# Reading the NlpE surface through a nanobody

What stands out on this patch of the target? A glutamate on a strand, with isoleucine, leucine, tyrosine and methionine side chains close by: a negative charge in largely nonpolar company. The target is copper resistance protein NlpE from Flavobacteriaceae, perhaps only one domain of it, and the binder is a nanobody. Every structure here is computed, and each reported effect rests on an interface score from a structure prediction model, not on a measurement.

Target sequence: MKKILVSALLICGFSSCAQELTCADFKTGEFLIPADSLNAQSFKVTRKDGQQIELDEKGDETLVDIKYKDDCNYILTYNENSKNLDELARYINASGGIRVEVLKIEGDTLTYSGVIENDSLRYEMPGKLVKLK

Starting nanobody: QVQLVESGGGLVQPGGSLRLSCAASGSSAMISIMGWYRQAPGEQRESVASMFIDGTGKYADSVKGRFTISRDNAKNTVALQMNSLKPEDTAVYYCHAKTYGRSSHTDYWGQGTQVTVSS

Predicted starting complex, target first:
């Protein structure tokens, strides 16, 4: 008998808290990509229906398509209708997009490694995705 | 943040040659374009030559056939071979890099190196 994952989500017995988020919790919703040493500004991210809308601090939107390889890992490609589609975005798409591997989830924060790779280069873009809603 | 370190400027006679070099260092940002701009006194800064990450080069009309841009993606370096120099090429030359990040593209500039073409 038994089991029950559902009831355990809201019980916090000791100093340990909370429900653990999983990769599924990051497939749909609103998120923040914080500024860091690679990116001077933060981005608000909305994920829905296999698409990621990235909003920068100036209010510019970038449309990105998401193709999931498994429960956690996915490929990002720039949508051709994005206003920011430029020569580099097309080069990245032609290289197969950005391959994203989820490294860990701690609290509301997913840590990832994004990789752009072809015969001429390999660029690794680490980052974090913070769940907002 | 990317830092650009330039070298190779100087004084040269008309018809002479110089080679400018620039290395990018700092964070591991992808650099989509590397190139050179120049600015003479009282003028606006103008593009001289640039190279996209795929090796495609572009040149200002005034330097075509005389200047050659080259880029080493593994080292993140760009060079400008300047031949058949004219007094009109006298300017401060700036290394330029355009990077990719999630924040779209950021332009970085070197401090500039003086090129003087004079008898």
């Amino acid at each position: 008998m038994k089991k029950i994952l559902v009831s355990a989500l809201l019980i916090c017995g000791f100093s340990s808290c909370a429900q653990e988020l999983t990769c599924a919790d990051f497939k749909t919703g609103e998120f923040l990509i914080p500024a860091d040493s690679l990116n001077a500004q933060s981005f608000k991210v909305t994920r829905k229906d296999g698409q990621q809308i990235e909003l920068d601090e100036k209010g510019d939107e970038t449309l990105v398509d998401i193709k999931y390889k498994d429960d956690c890992n996915y490929i990002l490609t720039y949508n051709e209708n994005s206003k920011n589609l430029d020569e580099l975005a097309r080069y990245i798409n032609a290289s197969g997009g950005i391959r994203v591997e989820v490294l860990k989830i701690e609290g509301d924060t997913l840590t990832y490694s994004g990789v752009i790779e072809n015969d001429s280069l390999r660029y690794e873009m680490p980052g974090k995705l913070v769940k907002l809603k | 943040q990317v830092q650009l370190v330039e070298s190779g400027g100087g004084l040269v006679q008309p018809g002479g040659s110089l080679r400018l070099s620039c290395a990018a260092s700092g964070s591991s940002a992808m650099i989509s374009i590397m190139g050179w701009y120049r600015q003479a006194p009282g003028e606006q800064r103008e593009s001289v030559a640039s190279m996209f990450i795929d090796g495609t080069g572009k040149y200002a009309d005034s330097v075509k056939g005389r200047f050659t841009i080259s880029r080493d993606n593994a080292k993140n370096t760009v060079a400008l071979q300047m031949n058949s120099l004219k007094p009109e090429d006298t300017a401060v030359y700036y290394c330029h890099a355009k990077t990719y990040g999630r924040s779209s593209h950021t332009d970085y500039w070197g401090q500039g190196t003086q090129v003087t073409v004079s008898s």

Residues are numbered sequentially along each chain. The glutamate is the target's E54, and the starting nanobody's R102, in its third loop (CDR3), forms a salt bridge with it. Nearby, Y100 reaches the target's Y78, L88, I92 and M125. The first two loops, CDR1 and CDR2, lie over a helix containing the target's L88 and Y91.

## The charge at E54 and the leucine at L88

What if the arginine facing E54 becomes a lysine, R102K, while S27D changes CDR1? The pair is predicted to be neutral, so the best design so far stays as it is. K102 keeps the salt bridge with the target's E54 and the packing on F43, but loses I33 and the backbone hydrogen bond to N39. D27 only grazes the target's S37. Keeping the positive charge may be what holds the score level.

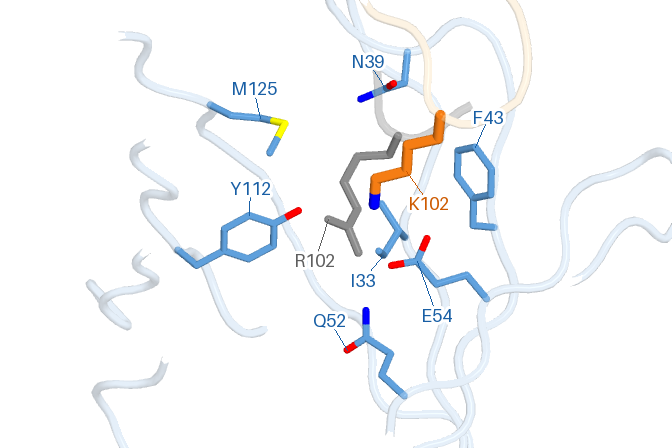
R102K beside the target's I33, F43 and E54, with the old side chain in gray, the new one in orange and target residues in blue. Throughout, dashed lines are the polar contacts of just the one model drawn; the discussion ignores those that don't recur across predictions.

What does S32Y do in CDR1, where a small serine rests on the target's L88? It scores above the best design so far and is carried forward. Y32 touches the same leucine that S32 did. A plausible reason is size: an aromatic ring offers the leucine far more nonpolar surface than a serine can.

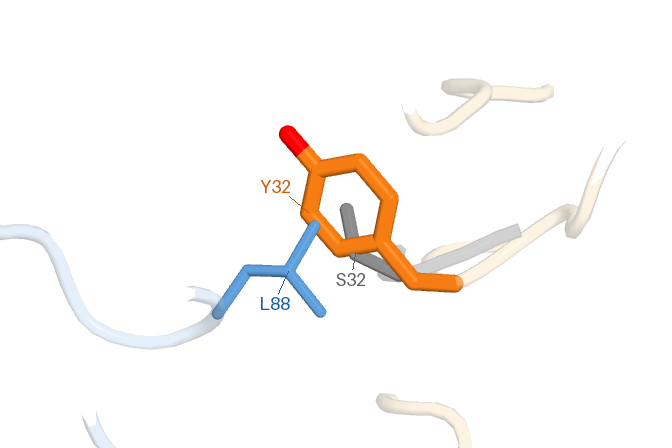
S32Y next to the target's L88.

## Where CDR1 and CDR2 meet Y91 and Y123

Can tyrosines replace two nonpolar side chains at once, M30Y in CDR1 and I53Y in CDR2? The modelled interface deteriorates sharply, and the double mutation is dropped. M30 had packed on the target's L88 and Y123, with a backbone hydrogen bond to Y123, while I53 had packed on Y91 and L121. With both tyrosines in place, the model no longer places the binder with confidence. Tyrosine's bulk may be hard to fit here, but the round cannot say at which position.

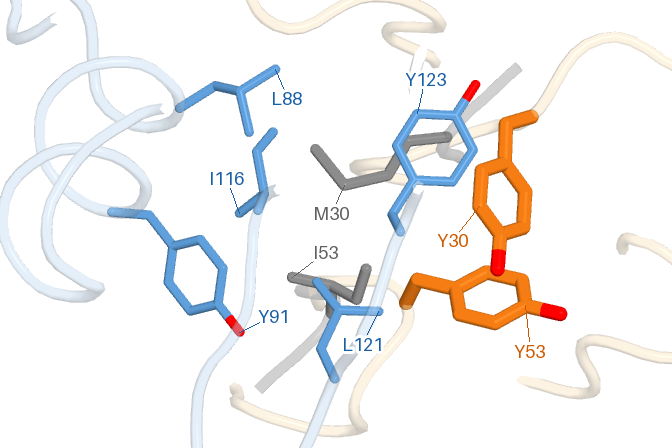
M30Y and I53Y near the target's L88, Y91, L121 and Y123.

What if CDR3 takes Y100L and R102P together? The pair scores below the best design so far and is not kept. L100 still packs on the target's L88 but loses I92, M125 and the hydrogen bond to Y78. P102 rests on N39, giving up the salt bridge with E54 and the hydrogen bonds to N39 and Y112. Proline has no charge to offer the glutamate, which probably hurts, though the share of each mutation stays unknown.

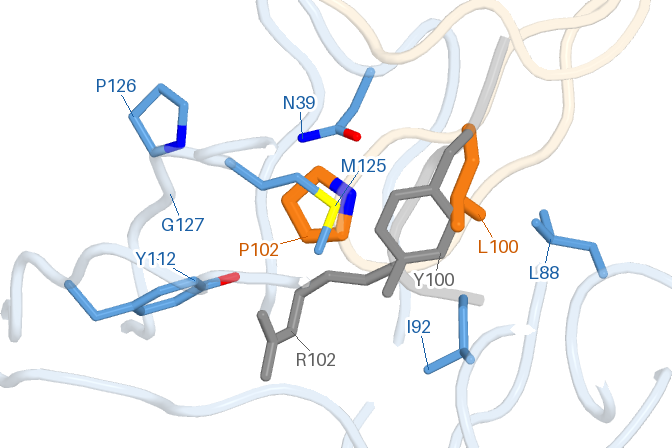
Y100L and R102P, with the old binder laid onto the new pose, near the target's N39, L88, I92 and Y112.

How does M30 respond to a smaller change, M30V on its own? It is predicted to be strongly deleterious, and the methionine stays. Again the model loses a confident placement, so there are no reliable new contacts to compare. Valine is shorter than methionine and may not fill the space beside the target's L88 and Y123.

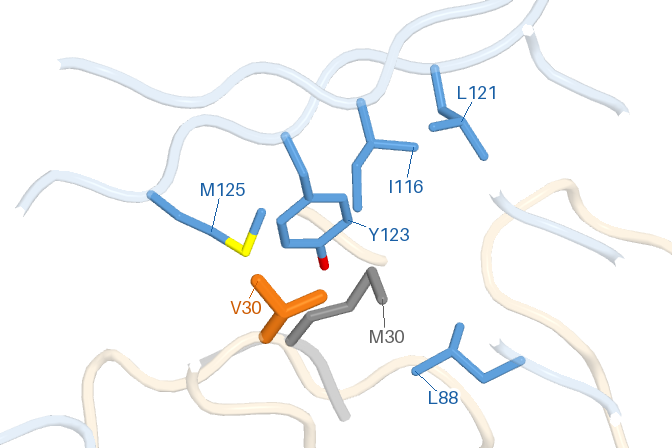
M30V near the target's L88, I116, L121 and Y123.

## The tip of CDR3

What happens when Y100F removes a hydroxyl and G101L adds a side chain next to it? The modelled interface improves greatly, and both mutations are carried forward. F100 keeps its packing on the target's L88, I92 and M125 but loses the hydrogen bond to Y78. L101 packs on L38 and gains a backbone hydrogen bond to N39, where G101 made little contact. Nearby, R102 loses I33 but gains a salt bridge with D36 and a hydrogen bond to the backbone of P126, and S103 gains a hydrogen bond to E54. The added nonpolar surface of leucine is a likely contributor, though the two mutations are not separated.

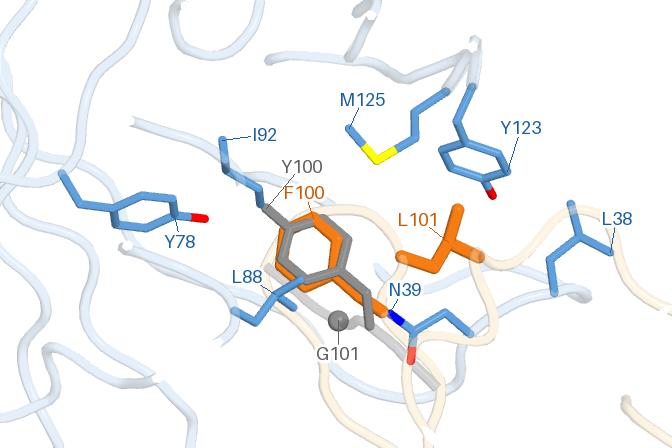
Y100F and G101L near the target's L38, N39, L88, I92 and M125.

Does a larger ring in CDR1, Y32W, combine well with a small polar residue in CDR3, R102T? The pair scores below the best design so far and is set aside. The pose shifts. W32 now reaches the target's L88, I116, L121 and Y123, while T102 packs on I33 and F43 and hydrogen-bonds to E54. The binder's K98 also gains a salt bridge with D86, and its D54 a hydrogen bond to Y91. Against this, R102's salt bridge with D36 and the backbone hydrogen bonds from S28, A29 and M30 to Y123 disappear. Losing arginine's charge may matter, but the contacts give no clear verdict.

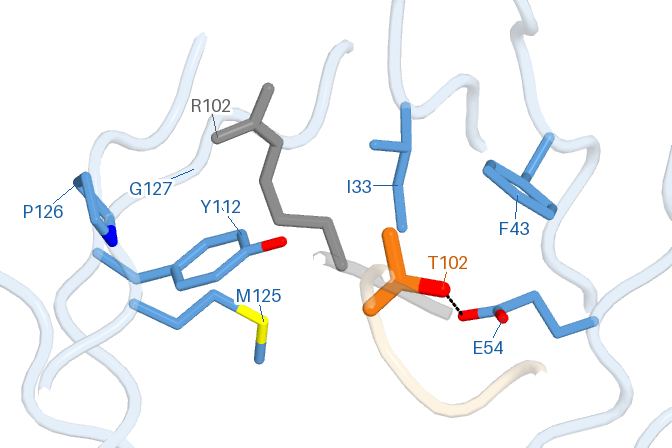
R102T near the target's I33, F43, E54 and Y112.

And if both positions turn to leucine, M30L with R102L? The modelled interface deteriorates badly, so neither is kept. The pose moves again. L30 keeps Y123 but no longer packs on Y91. L102 packs on the target's Y112, without the salt bridge to D36 or the hydrogen bond to P126. Backbone hydrogen bonds from A29 to Y123 and from L101 to N39 go too, as does S104's hydrogen bond to Q41. An uncharged leucine cannot pair with the target's acids, a likely part of the loss.

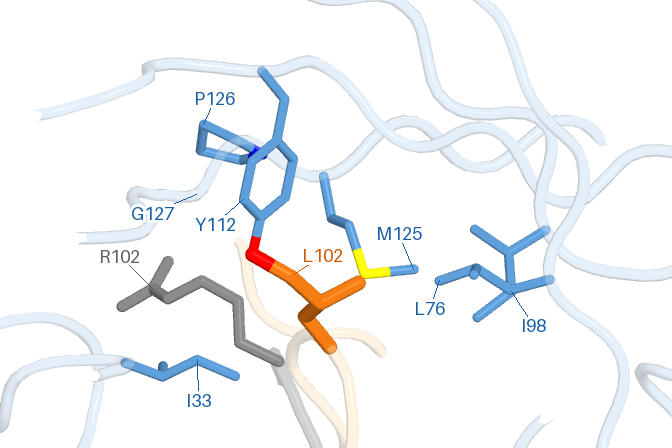
R102L near the target's I33, L76, I98 and Y112.

What does R102Y do alone, trading charge for an aromatic ring with a hydroxyl? It scores below the best design so far, and R102 remains. Y102 packs on the target's I33 and Y112 and hydrogen-bonds to Q52. In exchange, the salt bridge with D36 and the hydrogen bond to P126 are lost, along with L101's backbone bond to N39 and S104's bond to Q41. The new contacts seemingly do not repay the old ones.

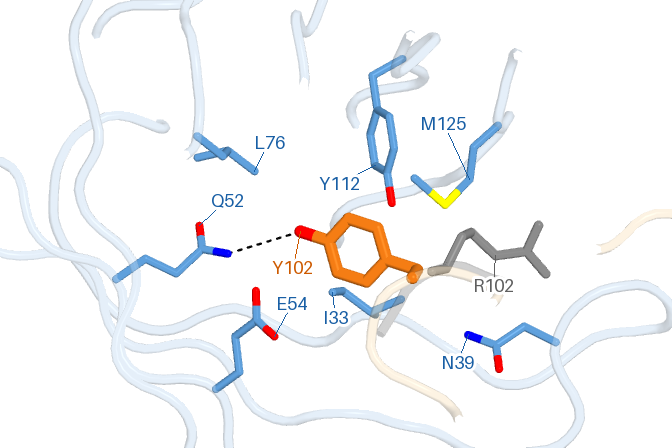
R102Y near the target's I33, Q52, E54 and Y112.

Does the same R102Y behave differently beside S103P? The pair is predicted to be beneficial and becomes part of the best design so far. Y102 now packs on the target's I33, E54, L76, I98, Y112 and M125, and hydrogen-bonds to both Q52 and E54. P103 packs on I33 and F43, though S103's hydrogen bond to E54 is gone. F100 also gains I98 and I116, while the backbone bonds from S28, A29 and M30 to Y123 are lost. Since R102Y alone falls short, the proline matters in this pairing; its stiffness may help hold the loop in a suitable shape.

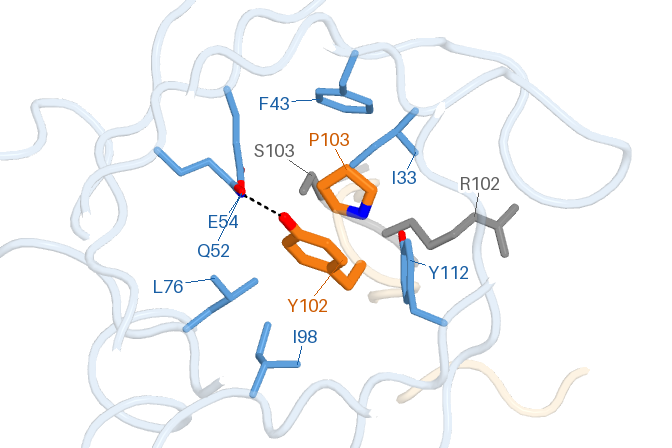
R102Y and S103P near the target's I33, F43, Q52, E54 and Y112.

## The helix at E87 to Y91, and the strands under CDR3

Can the aromatic residue in CDR2 grow, F52W? It scores below the best design so far, and the phenylalanine stays. W52 packs on the same target residues, E87, L88 and Y91, but the binder's neighboring D54 loses its packing on Y91. Tryptophan's extra bulk may disturb that neighbor, although the contacts explain the drop only thinly.

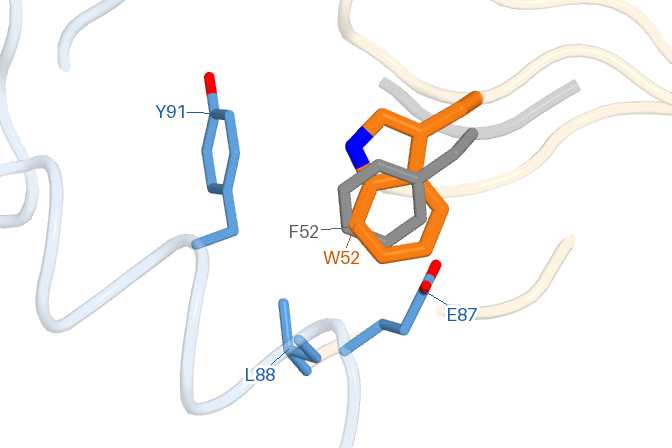
F52W near the target's E87, L88 and Y91.

What if Y32V trims CDR1 while P103N makes CDR3 more polar? The modelled interface deteriorates severely, and both are rejected. V32 still touches the target's L88. N103 keeps F43 but loses I33, and Y102 loses L76, I98 and Y112. A polar asparagine is probably a poorer match for isoleucine, but the pair leaves the blame undivided.

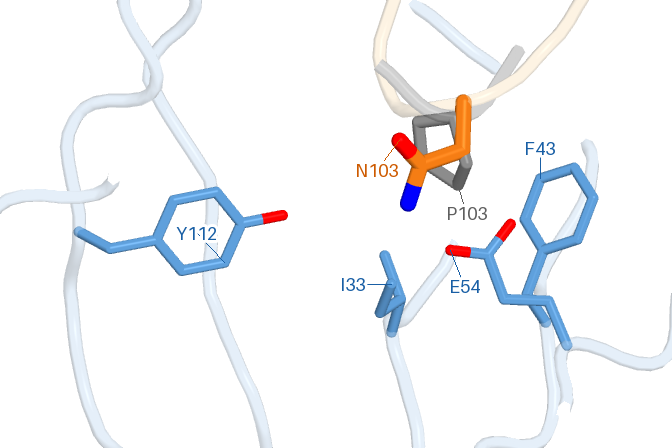
P103N near the target's I33, F43, E54 and Y112.

Would more nonpolar bulk help at the same tip, with P103L and S104W? The pair is predicted to be deleterious and is not carried forward. L103 packs on the target's I33, F43 and E54. W104 packs on I33, N39 and F43 and hydrogen-bonds to the backbone of Q41, but S104's hydrogen bond to N39 is lost. Elsewhere F100 loses I98, L101 loses L38, and Y102 loses its packing on E54. The larger side chains may crowd their neighbors out of place.

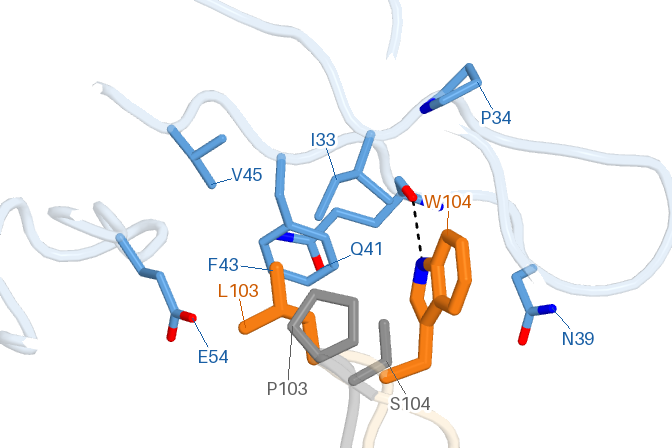
P103L and S104W near the target's I33, N39, Q41, F43 and E54.

How does CDR2 take F52I with D54E? The pair scores below the best design so far, which remains unchanged. I52 packs only on the target's E87, losing L88 and Y91. The binder's E54 still packs on Y91 and adds a hydrogen bond to S120. Isoleucine has no aromatic ring to set against Y91, a possible reason for the drop, though D54E may share in it.

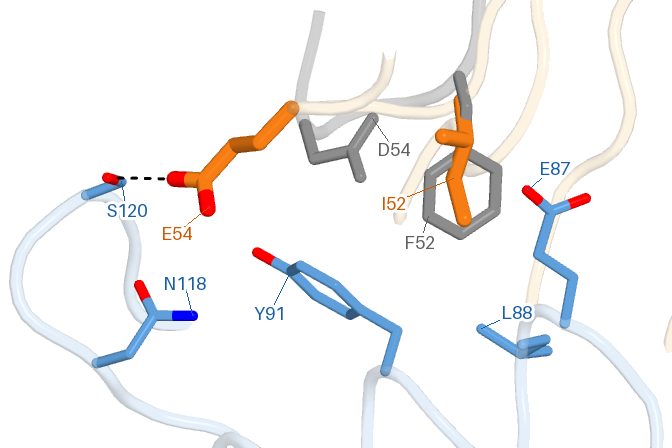
F52I and D54E near the target's E87, L88, Y91 and S120.

What does the proline contribute by itself, tested by P103A? The modelled interface deteriorates strongly, so P103 stays. A103 keeps F43 but loses I33, and Y102 loses its packing on the target's E54 and its hydrogen bonds to E54 and Q52. Backbone hydrogen bonds from S28, A29 and M30 to Y123 return, without rescuing the score. Alanine is smaller and more flexible, so it may support Y102 less well.

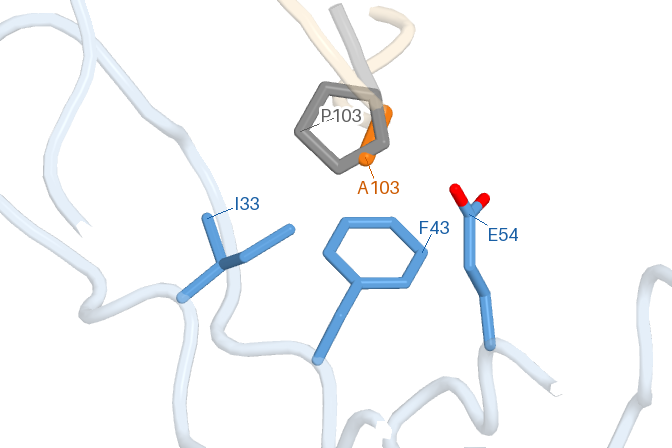
P103A near the target's I33, F43 and E54.

## The edge of CDR1

Does S28N, a slightly larger polar residue at the rim, change anything? It is predicted to be neutral and is not adopted. Both S28 and N28 make only marginal contact with the target's Y123, so a flat result is unsurprising.

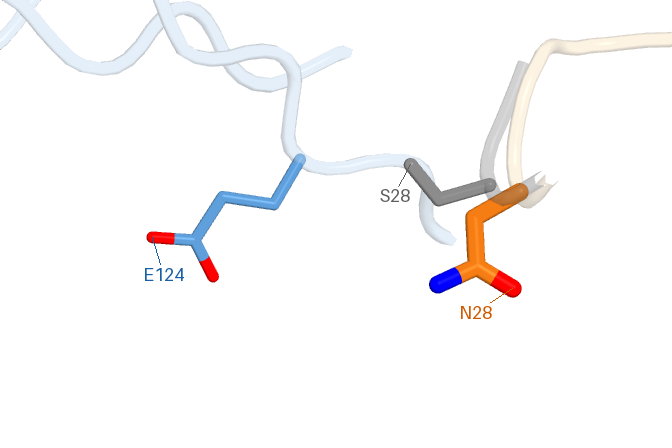
S28N near the target's E124.

And what of I31V together with Y32L, two nonpolar replacements side by side? The pair scores far below the best design so far, and neither is kept. V31 brushes the target's Y123 just as I31 did, and L32 still packs on L88. These contacts do not account for so large a drop; losing the aromatic ring at 32 is one possible cause.

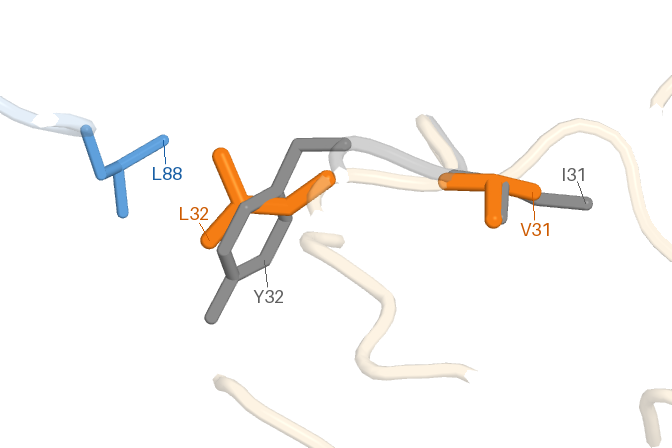
I31V and Y32L near the target's L88.

## The finished interface

Which design stands at the end? It is the one carrying S32Y, Y100F, G101L, R102Y and S103P. It scores far above the starting nanobody, and its interface is modelled with confidence.

Final nanobody: QVQLVESGGGLVQPGGSLRLSCAASGSSAMIYIMGWYRQAPGEQRESVASMFIDGTGKYADSVKGRFTISRDNAKNTVALQMNSLKPEDTAVYYCHAKTFLYPSHTDYWGQGTQVTVSS

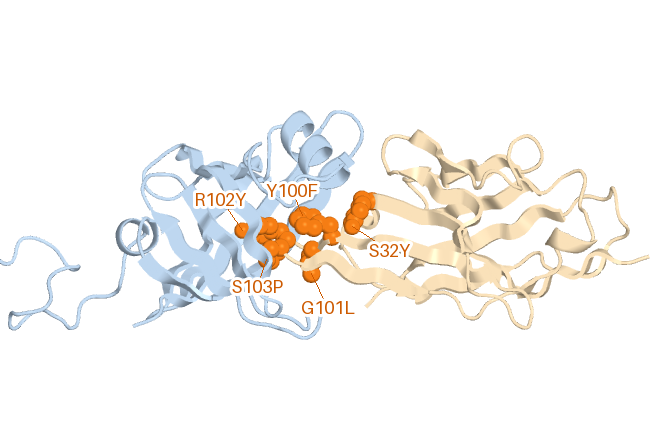
The whole final complex, with the target in pale blue, the binder in pale orange and the side chains that differ from the start as orange spheres.

## What this target wants from a binder

Which positions carry the interface, and what should fill them? In CDR1, the predictions favor methionine at 30: valine alone fails badly, and tyrosine and leucine fail in combinations. At 32, they favor tyrosine over serine against the target's L88; tryptophan, valine and leucine appear only in losing pairs, so their own effects remain uncertain.

In CDR2, phenylalanine at 52 suits E87, L88 and Y91 better than tryptophan, and probably better than isoleucine. I53 and D54 are best left alone, though neither is tested singly.

In CDR3, phenylalanine at 100 and leucine at 101 serve the nonpolar surface well as a pair. Position 102 must answer E54 and its surroundings. Arginine does so by charge, and lysine seems to hold level; tyrosine does so by packing and hydrogen bonds, but is favored only with proline at 103. That proline is worth protecting, since alanine there is costly. What to avoid is a small or purely nonpolar residue at 102, extra bulk at 103 and 104 together, and judging a mutation by its contact count alone.